The surface covered by this nanobody lay on a BON domain-containing protein from a Planctomycetales bacterium. It consisted of a helical face, where hydrophobic side chains mixed with polar and basic ones, and the loops beside it. All structures and binding effects described here were computed, and none should be taken as an experimental finding.

Target sequence: MALSTDLKNASHPGQTSSTVDDIEREVEKRLHFSQHAGLRHITYRIDGGTVVLHGRVPSYYLKQLAQVKVTCVPGVECVENRIEVAVN

Starting nanobody: EVQLQASGGGFVQPGGSLRLSCAASGSTSSIYVMGWFRQAPGKEREFVSAIRVIGGTLSYYADSVKGRFTISRDNSKNTVYLQMNSLRAEDTATYYCAPHFGDGSDLDYDYWGQGTQVTVSS

This is the structural model for those sequences.
Amino acid sequence: MALSTDLKNASHPGQTSSTVDDIEREVEKRLHFSQHAGLRHITYRIDGGTVVLHGRVPSYYLKQLAQVKVTCVPGVECVENRIEVAVN
Amino acid sequence: EVQLQASGGGFVQPGGSLRLSCAASGSTSSIYVMGWFRQAPGKEREFVSAIRVIGGTLSYYADSVKGRFTISRDNSKNTVYLQMNSLRAEDTATYYCAPHFGDGSDLDYDYWGQGTQVTVSS
């Protein structure tokens, strides 16, 4: 069986060259495991290094929080925040 | 423990420019994003801009300041800057900086400090 290490190892060891799957996993983790229940229902789409956020939150604070959590994910290059704020 | 110090405010005429600084000290390796917020008397606190300080650079802005404000970082000094151009009267506020730690915690307003005053007036 051929060796799988034939994969190109041009990636920098100290810098994560994240794939879409890695980005999606981290985005899901950071939104799903948030202590704020309102963030757990945010939906997203990932296209290359761009994350598009959708959903509804009760405050501008939570809209900003969702953006910053996704901004922390390695490999994310752009965040399009389409979350709506639903005033009570 | 993290400490943030905002500075660089002042009085400026409409159309003028100012550059704010936010210097971080202490356990700065835990800071993933540095953000700028502002609050005018009688108004709610408002997001202005933020920049990722670990890994590749990523910045974002409130719609009200896009194209006029530029956020940047100098990691060798643990400092972020907010270059404010084309200032307007509605930009008058106390400007605060705050950290976001990358573990998914909420924005931690306890680290805000006193802020720096920006006054845009004729």

Numbering ran sequentially along each chain, not by an antibody scheme. Every replacement was made in the nanobody, on the best design so far, called the template.

Against the starting template, the G102K/D106V variant in CDR3 was predicted to lose on affinity. The backbone of G102 had hydrogen-bonded to target R30, and D106 to target H36. The variant had no reliable pose, leaving the fate of both bonds unknown.

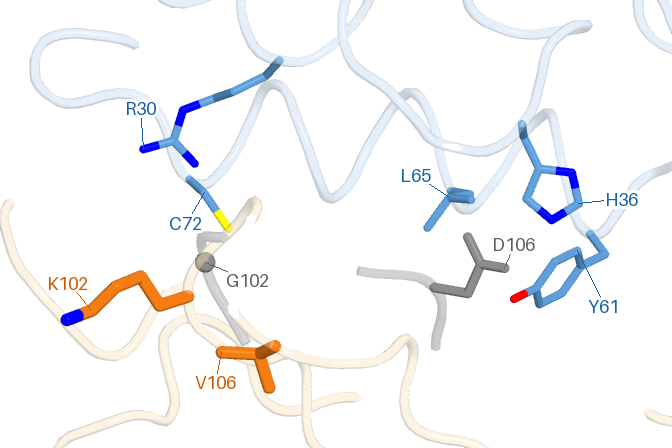
G102K and D106V laid onto the template's pose near target R30, H36 and Y61, with old side chains gray, new ones orange and target residues blue. Dashes in these pictures mark polar contacts in a single prediction; the discussion ignores those that don't recur across predictions.

With R52F in CDR2 and G102A in CDR3, the predicted hold on the target loosened. R52 had rested on target T71 and hydrogen-bonded to the backbone of T71 and V76. A phenyl ring could not supply such bonds, but no dependable pose emerged, and alanine may have shared the blame.

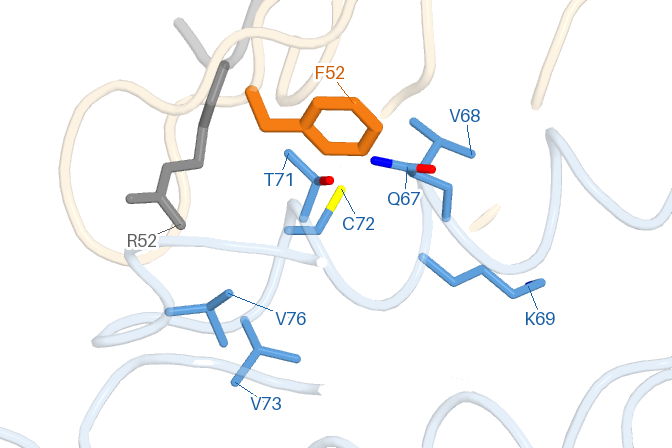
R52F laid onto the template's pose near target T71 and V76.

The model suggested that H100I, in CDR3, enhanced recognition. Histidine had packed against target V68, whereas isoleucine reached C72 as well. The pose shifted, bringing framework F47 against target Y61 and L65, although binder V33 left V68. An aliphatic side chain apparently suited this nonpolar patch better than imidazole. The variant became the template.

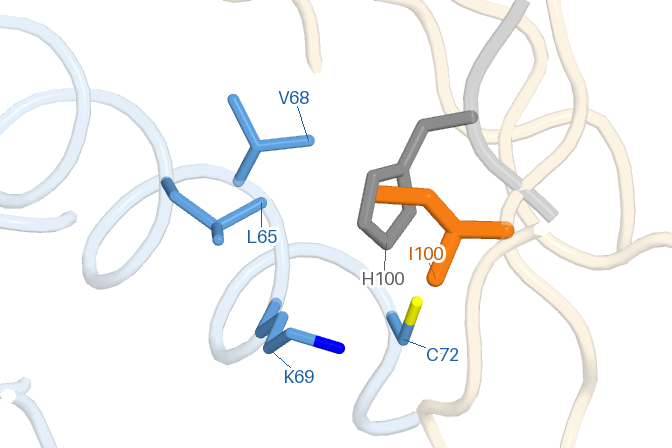
H100I beside target L65, V68, K69 and C72.

The V33L variant, in CDR1, lost heavily to the template on predicted affinity. Valine had fitted against target T71 and C72, and with leucine no convincing pose was found. Both residues are hydrophobic, so the extra length or different branching was the likely difficulty.

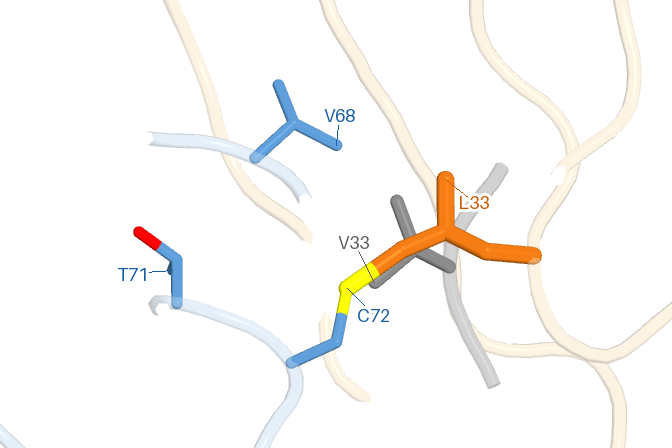
V33L beside target V68, T71 and C72.

With G104A and S105D in CDR3, the modelled grip slackened. Alanine kept glycine's backbone hydrogen bond to target K69. Where serine had only grazed the target, aspartate formed a salt bridge with K69 and hydrogen bonds along S34 to H36. However, binder F47 lost contact with target Y61, and binder V33 with T71. The polar gains may not have repaid the lost packing.

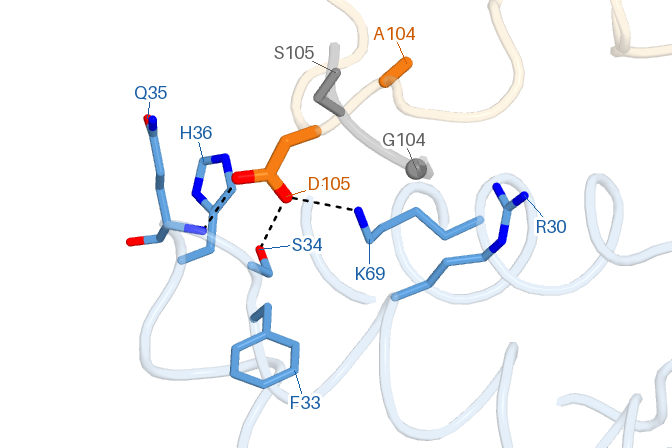
G104A and S105D near target S34, Q35, H36 and K69.

The model indicated that L58Y in CDR2 with D106K in CDR3 severely hindered recognition. L58 had lain across target T71, V76 and E77, while D106 bonded to target H36. The pose became uncertain. A bulky ring, or a positive charge near target K69, could have been responsible.

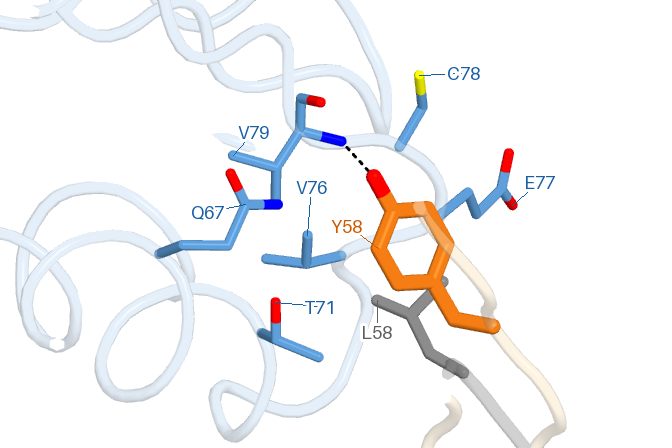
L58Y beside target T71, V76 and E77.

Against the template, R52P in CDR2 with G102Q in CDR3 won on predicted affinity. Proline gave up arginine's hydrogen bonds to the target backbone and packed on target C72, while glutamine preserved the backbone bond to target R30. Binder Y32 gained packing on R30 and hydrogen bonds to the backbone of C72 and V73. Since phenylalanine had fared poorly at 52, compactness or rigidity may have mattered, though proline was not tested alone. Both replacements were carried forward.

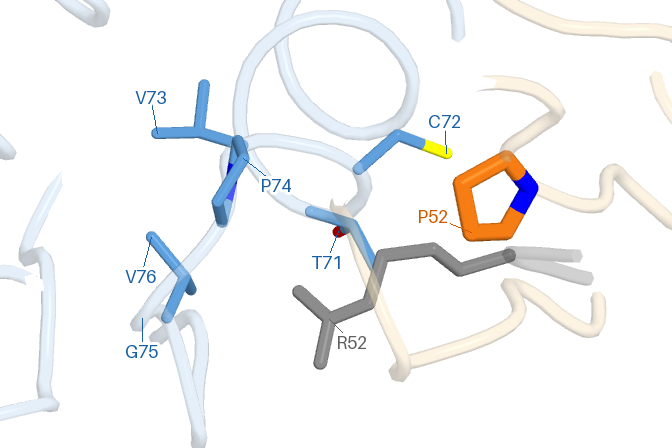
R52P beside target T71, C72, V73 and V76.

With L58F in CDR2 and Q102E in CDR3, the computed hold weakened. Phenylalanine kept leucine's contact with target E77 but lost T71 and V76, suggesting that a flat ring fitted poorly. Glutamate retained the backbone bond to target R30 without adding a salt bridge.

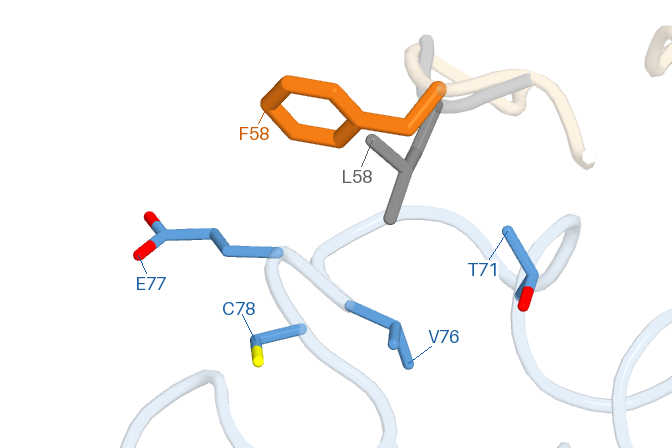
L58F beside target T71, V76 and E77.

In the model, V33P in CDR1 with G55L in CDR2 greatly impaired recognition. Valine had packed on target C72 and glycine had brushed target P74, but neither new residue made a lasting contact. Binder Y32 also lost R30 and C72, and new packing by binder I54 and T57 evidently did not compensate.

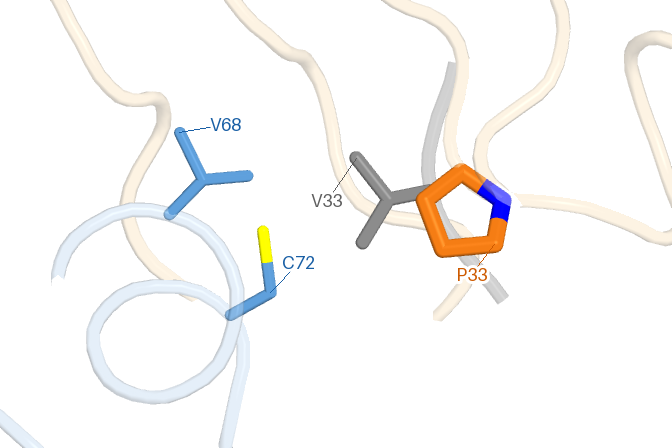
V33P near target V68 and C72.

The variant carrying P52G in CDR2 and F101V in CDR3 fell far below the template in predicted affinity. P52 had packed on target C72, and the backbone of F101 had bonded to target R30. No trustworthy pose remained. Losing either the proline's rigidity or the aromatic bulk might have unsettled the loops.

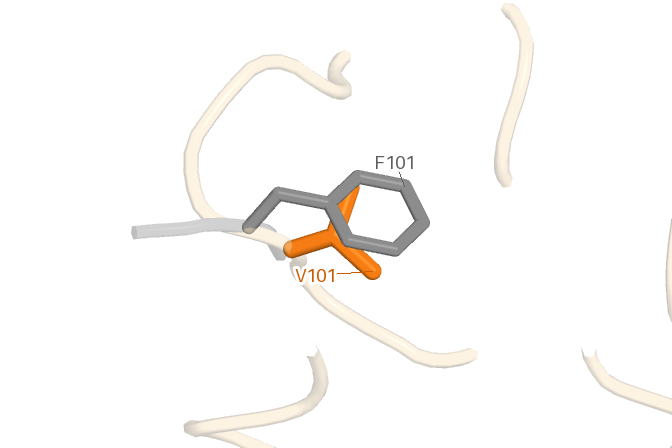
F101V, with no target residue close enough to be drawn.

With Q102G and D106L in CDR3, the predicted hold tightened. The restored glycine kept the backbone bond to target R30. Leucine surrendered aspartate's hydrogen bond to target H36 and salt bridge to K69, and merely skimmed target Y61, while binder D103 gained packing on target F33. The aspartate's bonds may have been worth less than the cost of stripping water from its charge. This pair entered the template.

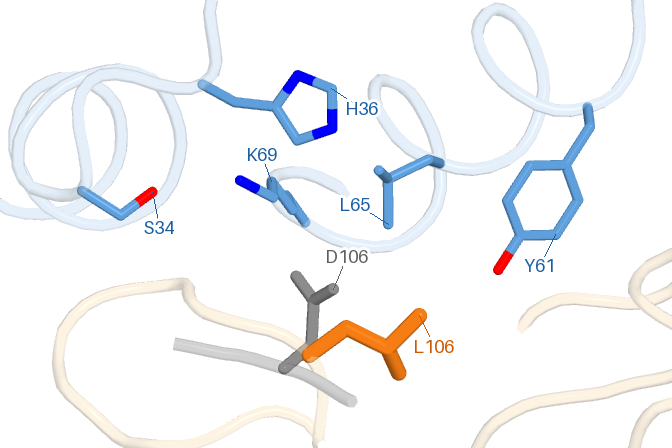
D106L among target H36, Y61, L65 and K69.

The model suggested that Y32Q in CDR1 with G55Q in CDR2 hindered recognition. Tyrosine had packed on target R30 and C72 and hydrogen-bonded to the backbone of K69 and V73, whereas glutamine scarcely reached R30. Q55 packed more fully on target P74 than glycine had, but apparently could not make up for the ring and its hydroxyl.

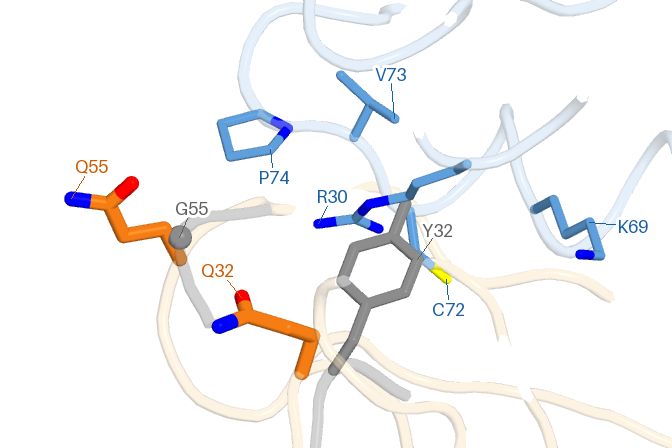
Y32Q and G55Q near target R30, C72, V73 and P74.

Against the template, T57G in CDR2 with Y109E in CDR3 won on computed affinity. Neither old residue had a persistent contact; glycine now lay lightly along target T71 to P74, and glutamate near target Y61. Binder L58 traded packing on T71 and V76 for a backbone-to-backbone hydrogen bond with T71, and framework E44 met Y61. Glycine may have let the main chain approach more closely, though its share was not isolated. Both were retained.

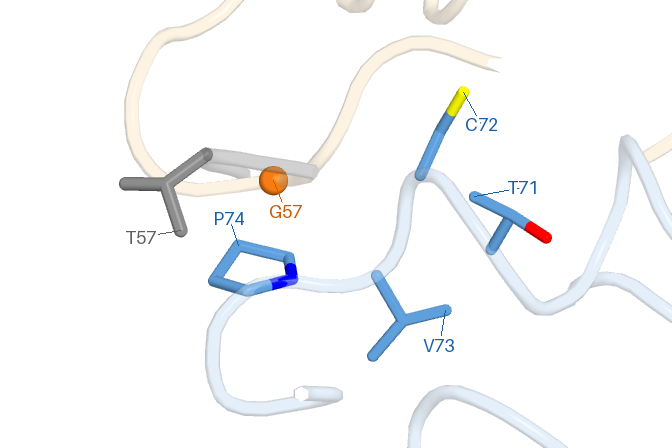
T57G beside target T71, C72, V73 and P74.

With G57L in CDR2 and I100D in CDR3, the modelled hold loosened sharply. Leucine lost glycine's light contacts with target T71 to P74. Aspartate, placed where isoleucine had bordered target L65, V68 and K69, stayed near only K69, and binder Y32 lost C72. Crowding at 57 and a charge beside a nonpolar patch were both plausible causes.

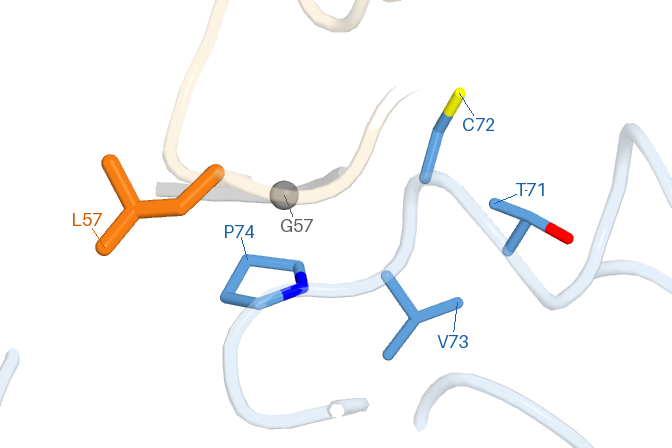
G57L near target T71, C72, V73 and P74.

The model indicated that G56Q and S59G, both in CDR2, strongly hindered recognition. Binder G56 and S59 had made only glancing contact with target P74 and T71, respectively, and the variant had no credible pose. Such faint contacts did not explain the loss; loop shape may have been involved.

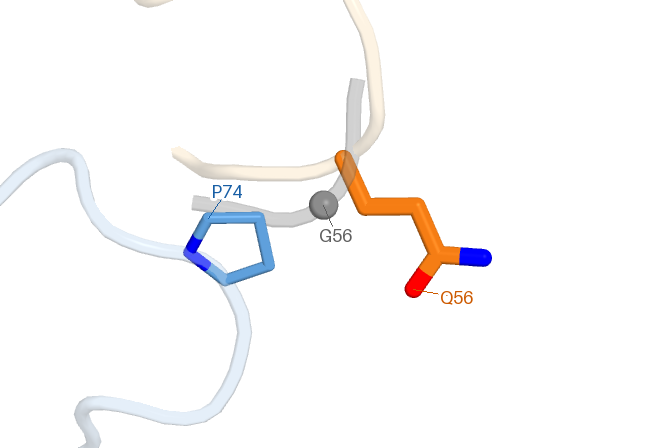
G56Q laid onto the template's pose near target P74.

The L106D variant, in CDR3, lost by a wide margin on predicted affinity. Leucine had only brushed target Y61 and L65, whereas aspartate hydrogen-bonded to target S34 and H36 and recovered the salt bridge with K69. Yet binder Y32 lost C72 and V73, and binder E44 lost its bond to target S59. This lone reversal supported leucine's part in the earlier gain and suggested that aspartate bonded locally at the expense of the wider fit.

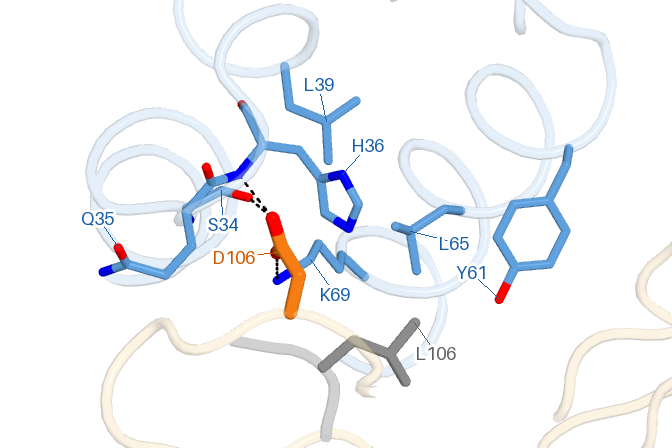
L106D among target S34, H36, Y61, L65 and K69.

With S59D in CDR2 and E109Y in CDR3, the predicted grip became much weaker. Aspartate touched target T71 as faintly as serine had, and tyrosine lost glutamate's slight contact with target Y61. The pose shifted, and binder Y32 parted from R30, K69 and C72. Which replacement drove the movement was unresolved.

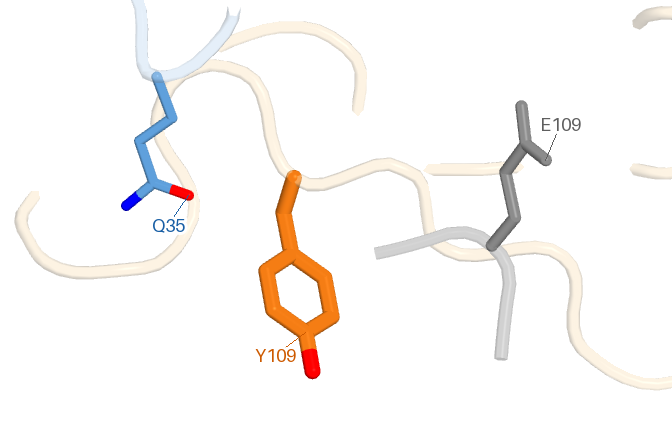
E109Y near target Q35, with the old binder laid onto the new pose.

The model suggested that G56V and L58K, in CDR2, hindered recognition. Valine, like glycine, only grazed target P74. Lysine kept leucine's packing on target E77 and added a salt bridge, but the backbone bond to target T71 disappeared. A probably exposed ion pair seemed a poor exchange for it.

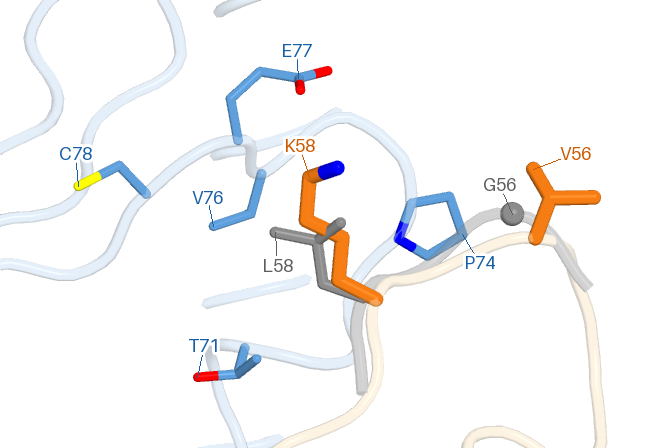
G56V and L58K near target T71, P74 and E77.

Against the template, P52L and I54V in CDR2 lost heavily on predicted affinity. Leucine hardly met target C72, on which proline had packed, and valine lost isoleucine's faint contact with target R30. The pose moved, costing binder Y32 its packing on R30 and its bonds to K69 and V73. The result was consistent with a need for proline's compact ring at 52.

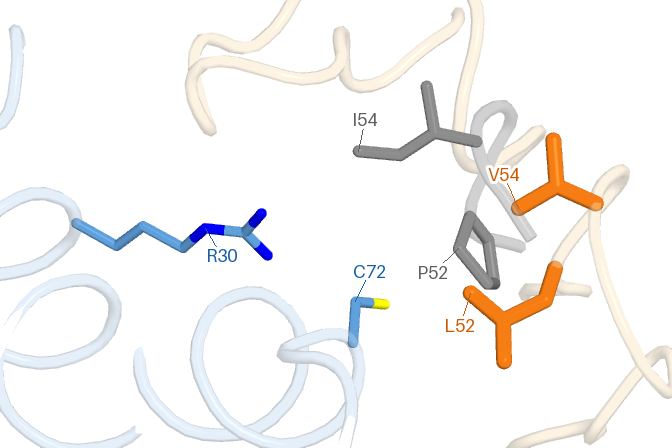
P52L and I54V near target R30 and C72.

The best design was therefore the T57G/Y109E variant, which also carried R52P, H100I and D106L. It had a confidently modelled interface and far better predicted binding than the start.

Final nanobody: EVQLQASGGGFVQPGGSLRLSCAASGSTSSIYVMGWFRQAPGKEREFVSAIPVIGGGLSYYADSVKGRFTISRDNSKNTVYLQMNSLRAEDTATYYCAPIFGDGSLLDEDYWGQGTQVTVSS

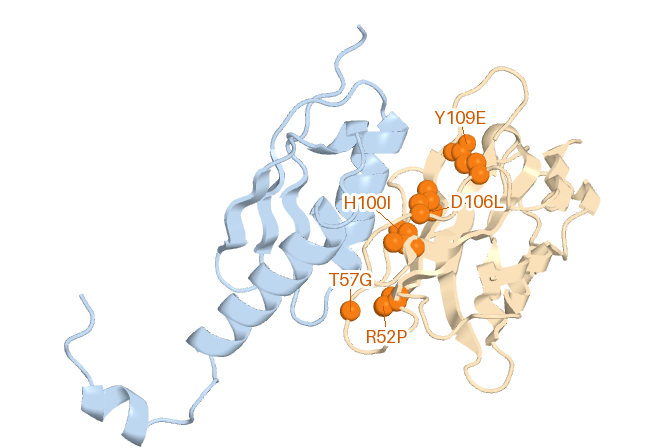
The final complex, with the target pale blue, the binder pale orange and side chains that differ from the start as orange spheres.

On this target, the predictions favored close packing along the helix from Y61 to C72. Target Y61 was covered by framework F37, E44 and F47, target V68 by binder F47, A50 and Y60, and target C72 by binder Y32, V33 and P52. Around this core, the backbones of binder L58, G102, D103 and G104 hydrogen-bonded to target T71, R30, S34 and K69, respectively.

The preferred binder had tyrosine at 32 for both packing and hydrogen bonding, valine at 33, proline at 52, glycines at 55 to 57, and aliphatic residues at 58, 100 and 106. Single replacements supported the choices at 33, 100 and 106; the others, including glutamate at 109, rested on paired changes. The predictions argued against enlarging 33 or 52, placing rings at 58, and disturbing Y32. They also discouraged charges at 58, 105 and 106, where salt bridges to target E77 or K69 came with losses elsewhere in the interface.